# Shaping a nanobody against a RelE/ParE family toxin

An arginine on one helix of this bacterial protein offers a binder a positive charge, hydrogen-bond donors and a long stem to lean on. The target is a RelE/ParE family toxin from a type II toxin-antitoxin system, and the binder is a 125-residue nanobody. Every structure and binding outcome here is a computational prediction, not a measurement.

Target sequence: MPKADPNQRPTAAKHKARRRSYRIELKPSAERDLAGLERRDLLRVARKIDGLADDPRPAGAEKLSGEDDLWRIRAGDFRIIYTIRDDVLLVLVVRVGHRREVYRKR

Starting nanobody: EVQLVESGGGLVQPGGSLRLSCAASRFLLQLYSMYWVRQAPGKGLEWVSEIKAFGGDTKYPDSVKGRFTISRDNAKNTLYLQMNSLRPEDTAVYYCAAAYEDGLEEITESDLLYRGQGTLVTVSS

Backbone model:
């Protein structure tokens, strides 16, 4: 396993003129999805989720058609499905899954 | 910009208690295996507690088991260490840390993803 530099941080792309942080919450479904990930994949996904607090619509984020307020971003082979409530500065993570299995869990 | 800020350290008599807090910003504590580690003068890092991501399973080395309790408040994004029955050998700088792996019992700086600046605990008469 590679050991990263202890001072590694989320990317600097979050320095745009956004002044407010979003609170991130996980639905129980997302908590279960995350708990099932291998440690390395969980770390990669966790870093992407953390970044949503500074920018809930980062580069590569896709708004899902046909769904109110659902968004998707990628972390390697994983997809993170979430909603954005700008009025209360909330990001709610709904699902996390492998790109082949993102809709498999009930 | 990720920060872990420890507080609650101080001077306490043997047998006393302290509660350490660690406030996290710009990352969710619950996604990581979190540790309290300490460093006495002239010694390496020693873990004194672990709380796992999500399920909240905890572990302690024999040296502190039964005296120290790690906990996490997800709503406040804050980690705690309750230390009871303190002894002079508990004197150290205590750090809140996230690690790349869970289940670590020998910890070096390279195992840590994030670490705070520490809070000093002195147990002395």
């Amino acid at each position: 396993m590679p050991k990263a530099d202890p001072n590694q941080r989320p990317t600097a792309a979050k320095h745009k003129a956004r002044r407010r942080s979003y609170r991130i919450e996980l639905k129980p479904s997302a908590e279960r999805d995350l708990a099932g990930l291998e440690r390395r994949d969980l770390l990669r996904v966790a870093r992407k989720i953390d970044g949503l607090a500074d920018d809930p619509r980062p580069a590569g984020a896709e708004k899902l058609s046909g769904e109110d307020d659902l968004w998707r971003i990628r972390a390697g082979d994983f997809r993170i499905i979430y909603t954005i409530r700008d009025d209360v500065l909330l990001v709610l993570v709904v699902r996390v899954g492998h790109r082949r299995e993102v809709y498999r869990k009930r | 910009e990720v920060q872990l800020v420890e507080s609650g350290g101080g001077l306490v008599q043997p047998g006393g208690s302290l509660r350490l807090s660690c406030a996290a910003s710009r990352f969710l504590l619950q996604l990581y295996s979190m540790y309290w580690v300490r460093q006495a003068p002239g010694k390496g890092l020693e873990w004194v507690s672990e709380i796992k991501a999500f399920g909240g399973d905890t572990k302690y080395p024999d040296s502190v088991k039964g005296r120290f309790t790690i906990s996490r408040d997800n709503a406040k994004n804050t980690l705690y260490l309750q230390m009871n029955s303190l002894r002079p050998e508990d004197t150290a700088v205590y750090y809140c840390a996230a690690a790349y792996e869970d289940g670590l019992e020998e910890i070096t700086e390279s195992d840590l993803l994030y670490r705070g600046q520490g809070t000093l605990v002195t147990v002395s008469s």

Numbering runs sequentially along each chain, without an antibody scheme. That arginine, target R39, starts out salt-bridged to binder D102 in CDR3 and hydrogen-bonded to binder S33. In CDR2, binder F54 covers a hydrophobic patch of target L34, A35 and L42, while CDR1 meets target I24, L26, L43, A46, D50 and D54. Each step mutates the binder and is compared with the parent sequence, the best design so far.

1. What does Q30L/F54D do to affinity? Predicted affinity falls sharply, so the parent sequence stays. Binder Q30 rests against target L26, and binder F54 covers the hydrophobic patch. The variant has no reliable pose, but burying a charged aspartate among nonpolar side chains is a plausible cost.

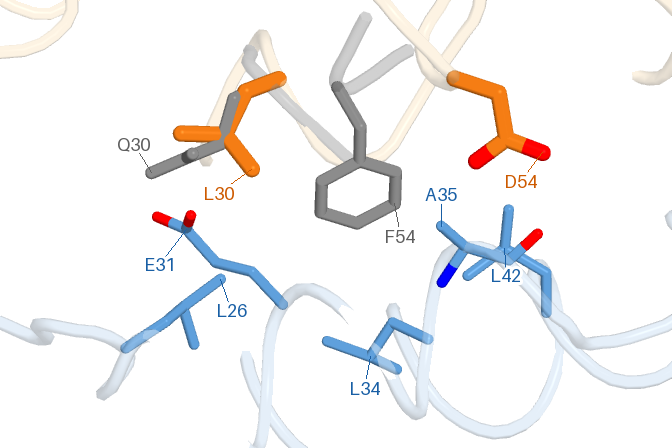
F54D and Q30L, overlaid on the parent pose near target L26, E31, L34, A35 and L42, with old side chains gray, new ones orange and target residues blue. Only one of the repeated predictions is pictured each time, with dashes for its possible hydrogen bonds; a bond that most other predictions lack is treated as absent in the text.

2. Where does Y100D/E101K rank against the parent sequence? Below it in predicted binding, so it is dropped. Binder Y100 lies against target L43, while binder E101 only grazes target R39. The new contacts are uncertain, though aspartate gives up the ring's surface and lysine may repel the arginine.

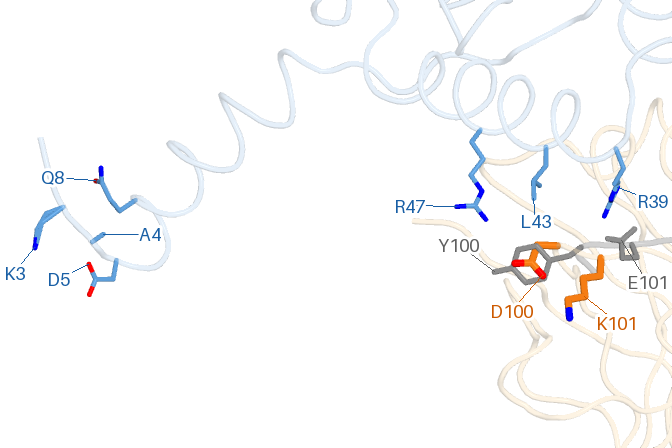
Y100D and E101K, with target residues including R39, L43 and R47.

3. Would L31F/D102M lose grip on the target? Yes, its grip is predicted to loosen greatly, and it is set aside. No dependable pose emerges. Methionine cannot reproduce the salt bridge from binder D102 to target R39, and phenylalanine may be too bulky where binder L31 meets target A46.

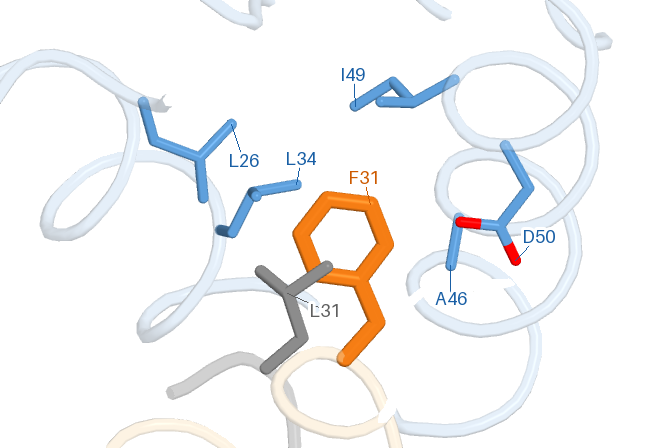
L31F among target L26, L34, A46, I49 and D50.

4. Which binds more strongly, F54A/E109W or the parent sequence? The parent, by a wide predicted margin. Binder E109 has no consistent target partner, whereas alanine at 54 removes the ring covering the hydrophobic patch. That loss seems the likelier cause, although the variant cannot be placed reliably.

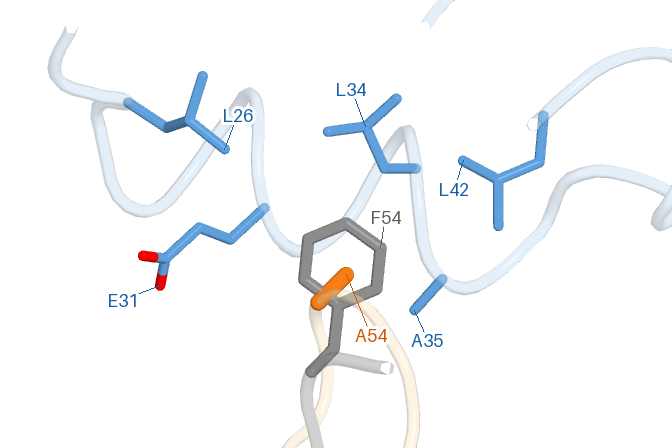
F54A beside target L26, E31, L34, A35 and L42.

5. What is the binding consequence of R26H/L31V? Predicted binding is about unchanged, and the parent sequence stays. Binder position 26 trades its salt bridge with target D54 for a hydrogen bond and now leans on target S21. Valine still reaches target A46, and binder Q30 gains a hydrogen bond to target E31. These small shifts may balance out.

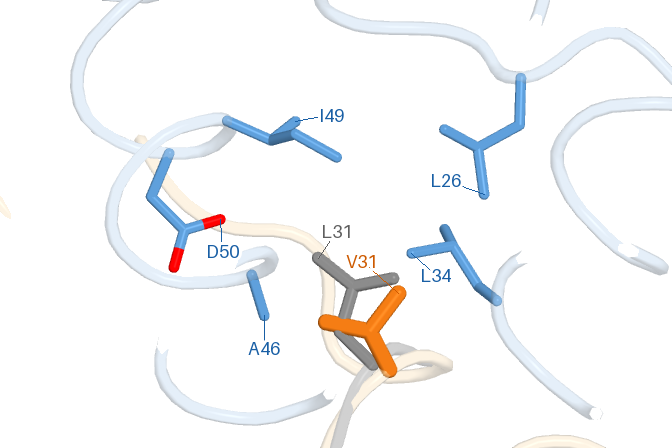
L31V among target L26, L34, A46, I49 and D50.

6. How does L29I/Y100E affect affinity? Computed affinity drops steeply, and neither mutation is kept. Binder L29 makes no lasting target contact, while binder Y100 rests on target L43. The variant's pose is unresolved, but glutamate seems a poor partner for leucine, and isoleucine could disturb CDR1 from within.

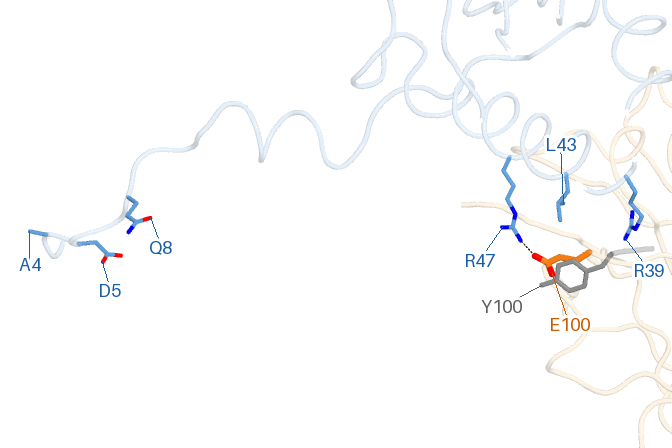
Y100E, with target residues including R39, L43 and R47.

7. How should Q30K/F54L be ranked? Above the parent sequence in predicted binding, so it becomes the new parent. Binder K30 keeps the contact with target L26 and adds a salt bridge to target E31, while leucine covers the same patch as phenylalanine did. Lysine's greasy stem and charged tip appear well matched here, though either mutation could contribute.

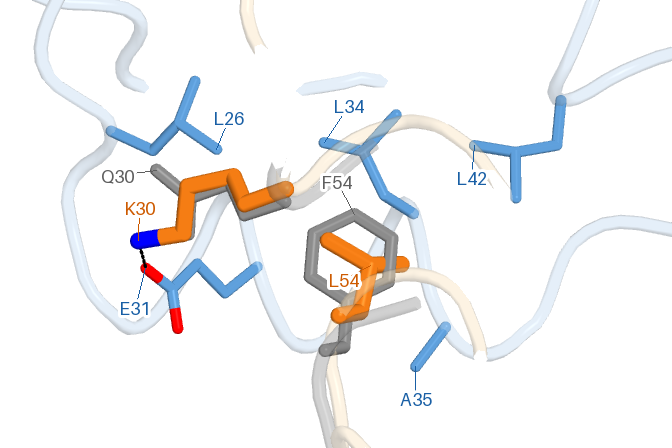
F54L and Q30K beside target L26, E31, L34, A35 and L42.

8. Would K30Q/Y100E loosen the binder's hold? Yes, the modelled hold is far weaker, and the parent sequence stays. Glutamine still touches target L26 but gives up the salt bridge to target E31. Binder Y100 only brushes target R39, L43 and R47 in this parent, whereas glutamate lies against L43 and makes a backbone hydrogen bond with R39. Those contacts presumably cannot offset the lost bridge and a charge placed beside leucine.

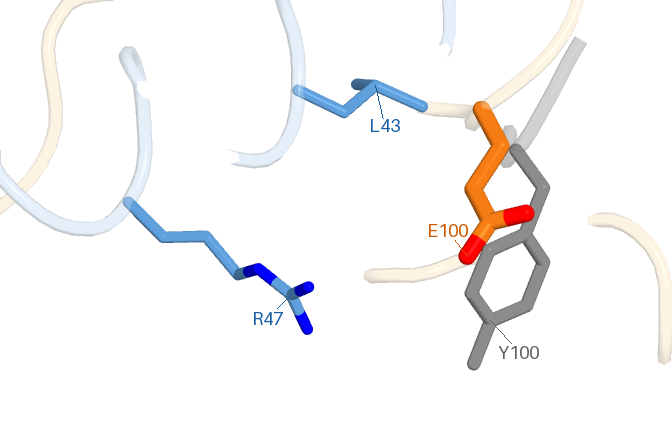
Y100E next to target L43 and R47.

9. Which is the stronger binder, K30R/L54Y or the parent sequence? The parent is predicted to be stronger, and it stays. Arginine keeps the bridge to target E31 but leaves target L26. Tyrosine covers the hydrophobic patch and hydrogen-bonds to target E31, while binder L31 loses a contact with target I49. The lost nonpolar packing may outweigh the new bond.

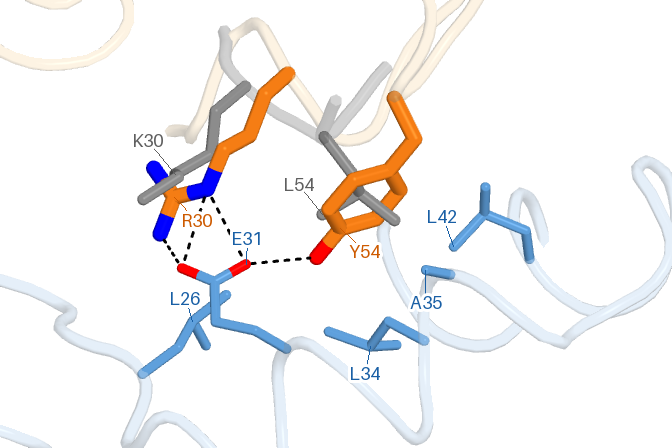
L54Y and K30R beside target L26, E31, L34, A35 and L42.

10. What does A53V/L54G mean for binding? Predicted binding is greatly reduced, so the pair is discarded. Binder A53 just reaches target L42, and binder L54 spans the hydrophobic patch. There is no trustworthy new pose, but glycine has no side chain to cover that patch and may make CDR2 floppier.

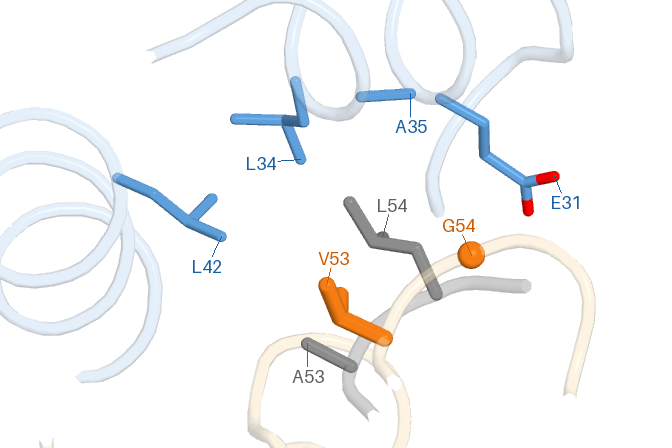
L54G and A53V beside target E31, L34, A35 and L42.

11. What effect does L28M/A53P have on affinity? Predicted affinity rises, and both mutations join the parent sequence. Methionine keeps leucine's contact with target I24 and backbone hydrogen bond to target D50, and extends to target L26. Proline settles against target R39 and L42, where alanine only grazed the latter, and may stiffen CDR2. Elsewhere, binder Y32 gains target R47, binder L31 loses target I49, and binder R26 nears the like-charged target R18. The broader packing appears to outweigh those costs.

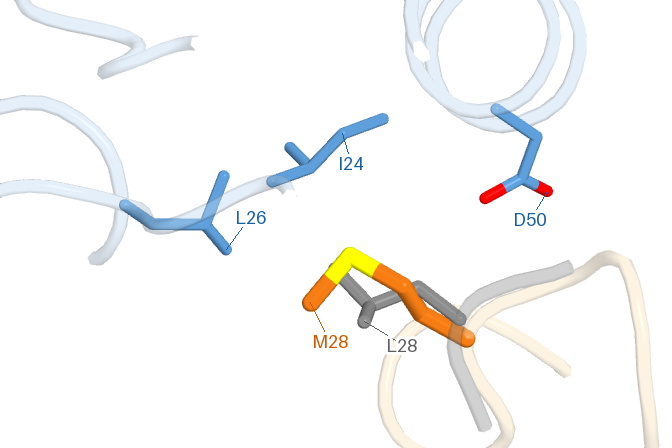
L28M beside target I24, L26 and D50.

12. Where does L31M/L113Y stand against the parent sequence? Far below it in computed binding, so it is dropped. In the parent, binder L31 meets target A46 and binder L113 lies along target R47. Both replacements reach farther and might crowd these sites, but without a credible pose that remains a guess.

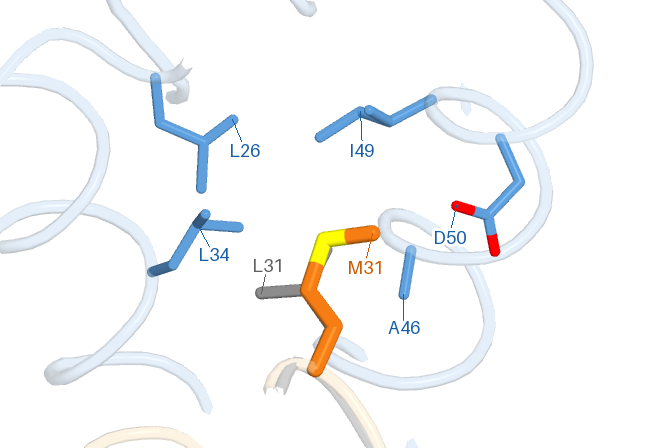
L31M, overlaid on the parent pose near target L26, L34, A46, I49 and D50.

13. Would R26I/L54V weaken the grip? Yes, a much looser grip is expected, and the parent sequence stays. Isoleucine removes the like charge near target R18 but also the salt bridge to target D54. Valine may be too short to span the hydrophobic patch. The variant's placement is too uncertain to check either idea.

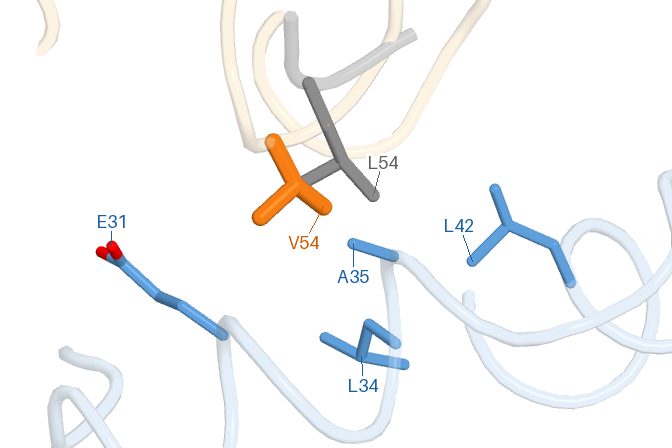
L54V beside target E31, L34, A35 and L42.

14. Which holds the target better, M28I/L113D or the parent sequence? The prediction strongly favors the parent and leaves the variant's pose unsettled. Branched isoleucine may not follow methionine's path across target I24 and L26. Aspartate could in principle pair with target R47, but it sacrifices the nonpolar surface that binder L113 lays against that residue.

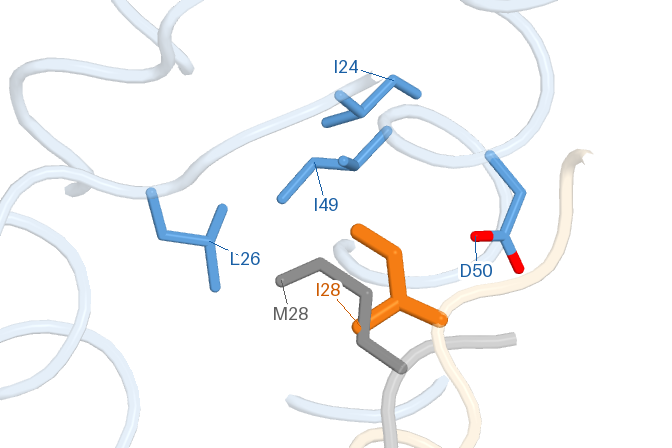
M28I beside target I24, L26, I49 and D50.

15. What happens to binding with Y32F/L54F? Modelled binding is much reduced, and the pair is left behind. Binder Y32 lies across target L43, A46, R47 and D50 and hydrogen-bonds to that aspartate. Since the starting design accommodates F54, suspicion falls on tyrosine's missing hydroxyl, though the mutations are not separated and the new pose is unreliable.

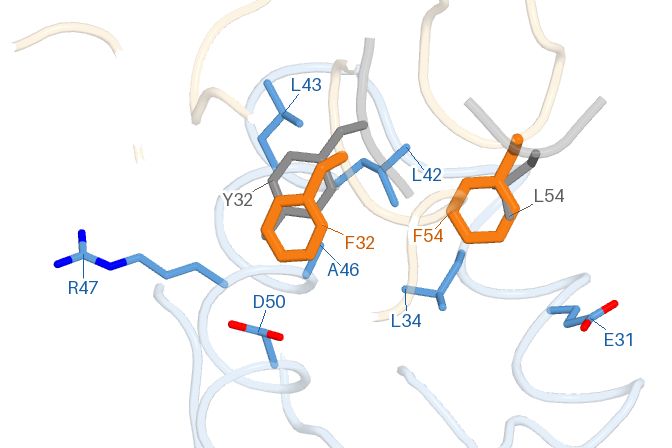
Y32F and L54F, with target residues including L34, L42, L43, A46 and D50.

16. How does R26S/Y32E change affinity? Predicted affinity plunges, so the parent sequence stays. No clear pose is available, but the chemistry suggests two problems. Serine cannot form a salt bridge with target D54, and glutamate replaces a well-packed ring with a negative charge beside the acidic target D50.

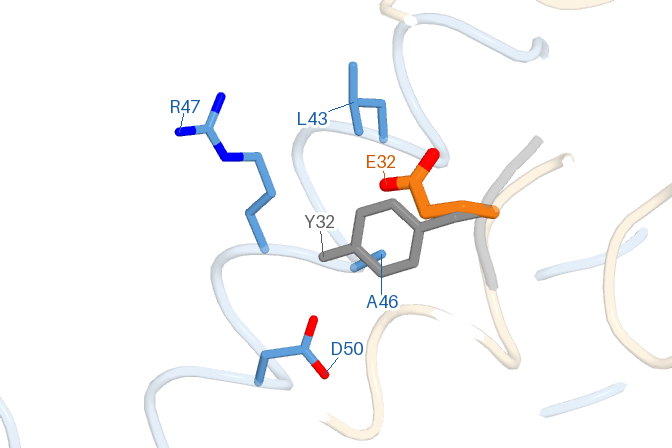
Y32E, overlaid on the parent pose near target L43, A46, R47 and D50.

17. How does P53N/L113I rank? Far below the parent sequence in predicted binding, and it is not kept. Asparagine loses proline's contact with target R39 and only skims target L42, while isoleucine merely brushes target L43 and R47. Binder Y32 also leaves target R47. Binder L31 regains target I49 and binder R26 moves away from target R18, apparently too little to repay the looser packing.

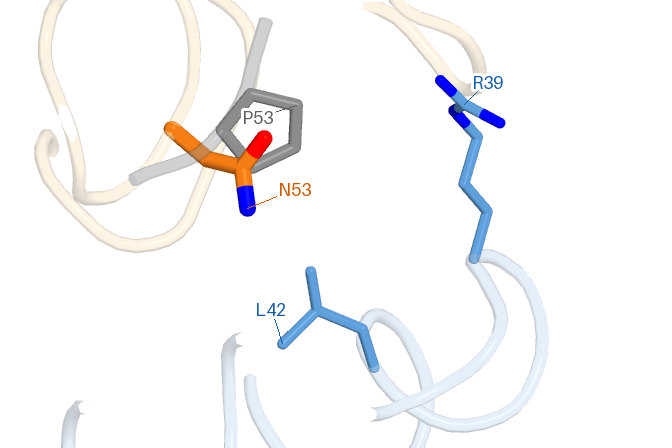
P53N next to target R39 and L42.

18. Would R26Q/P53M cost the binder some grip? Yes, a great deal in the prediction, so the parent sequence stays. Glutamine lacks the charge that pairs with target D54, and flexible methionine may not fit where compact proline meets target R39 and L42. Both readings are tentative, as the variant finds no convincing pose.

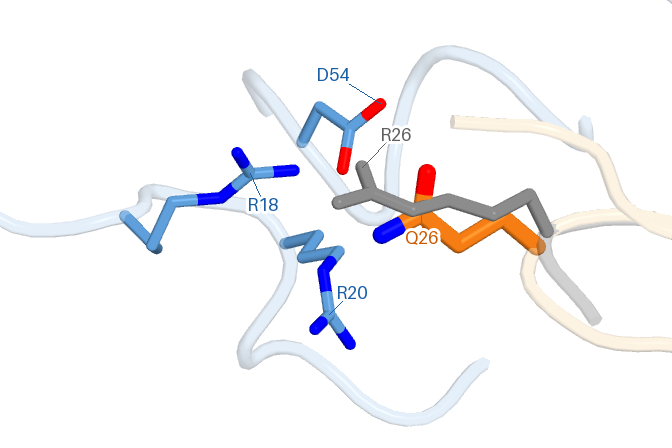
R26Q, overlaid on the parent pose near target R18, R20 and D54.

19. Which binds more tightly, P53L/Y100F or the parent sequence? The parent, by a large computed margin. Leucine removes proline's backbone constraint beside target R39 and L42, and phenylalanine removes the hydroxyl from the ring on target L43. The new contacts are unknown, but being hydrophobic does not seem sufficient for this pair of positions.

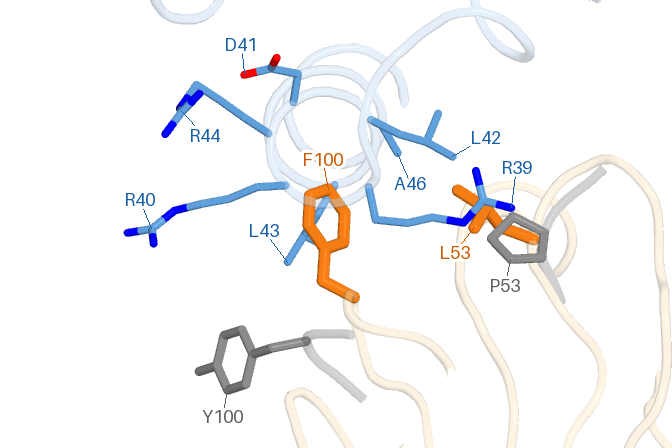
Y100F and P53L, overlaid on the parent pose near target residues including R39, L42 and L43.

The best design overall is the one from step 11, which carries L28M/Q30K/A53P/F54L. It has a confidently modelled interface and ranks far above the start in predicted binding.

Final nanobody: EVQLVESGGGLVQPGGSLRLSCAASRFMLKLYSMYWVRQAPGKGLEWVSEIKPLGGDTKYPDSVKGRFTISRDNAKNTLYLQMNSLRPEDTAVYYCAAAYEDGLEEITESDLLYRGQGTLVTVSS

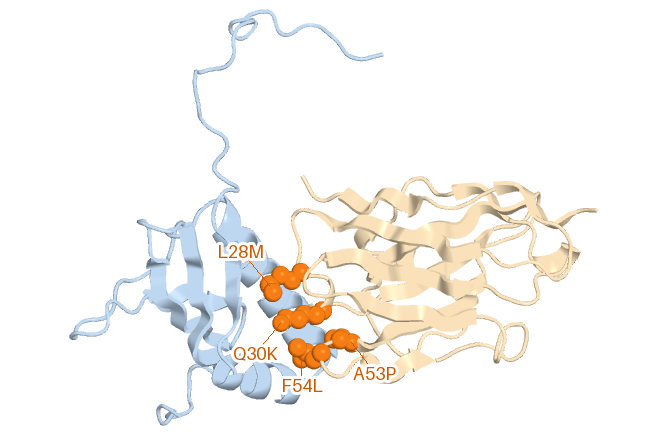
The final complex, with the target pale blue, the binder pale orange and side chains that differ from the start as orange spheres.

What does this target want from a binder? Because the mutations come in pairs, preferences at single positions are inferences. The predictions favor closely fitted nonpolar side chains: leucine at binder position 54 over target L34, A35 and L42, proline at 53 against target R39 and L42, and methionine at 28 across target I24 and L26. They also favor a modest aliphatic residue at binder 31 on target A46, tyrosine at 100 on target L43 and leucine at 113 along target R47.

Around that packing, they favor complementary polar partners: binder K30 for target E31, binder D102 for target R39, and binder Y32, hydroxyl included, for target D50, which binder F27 also touches. Binder position 26 appears to need a side chain that can bond to target D54, such as arginine or perhaps histidine.

The predictions disfavor variants with acidic residues at binder positions 32, 54, 100 or 113, small side chains at 54, longer ones at 31, or replacements for the proline at 53.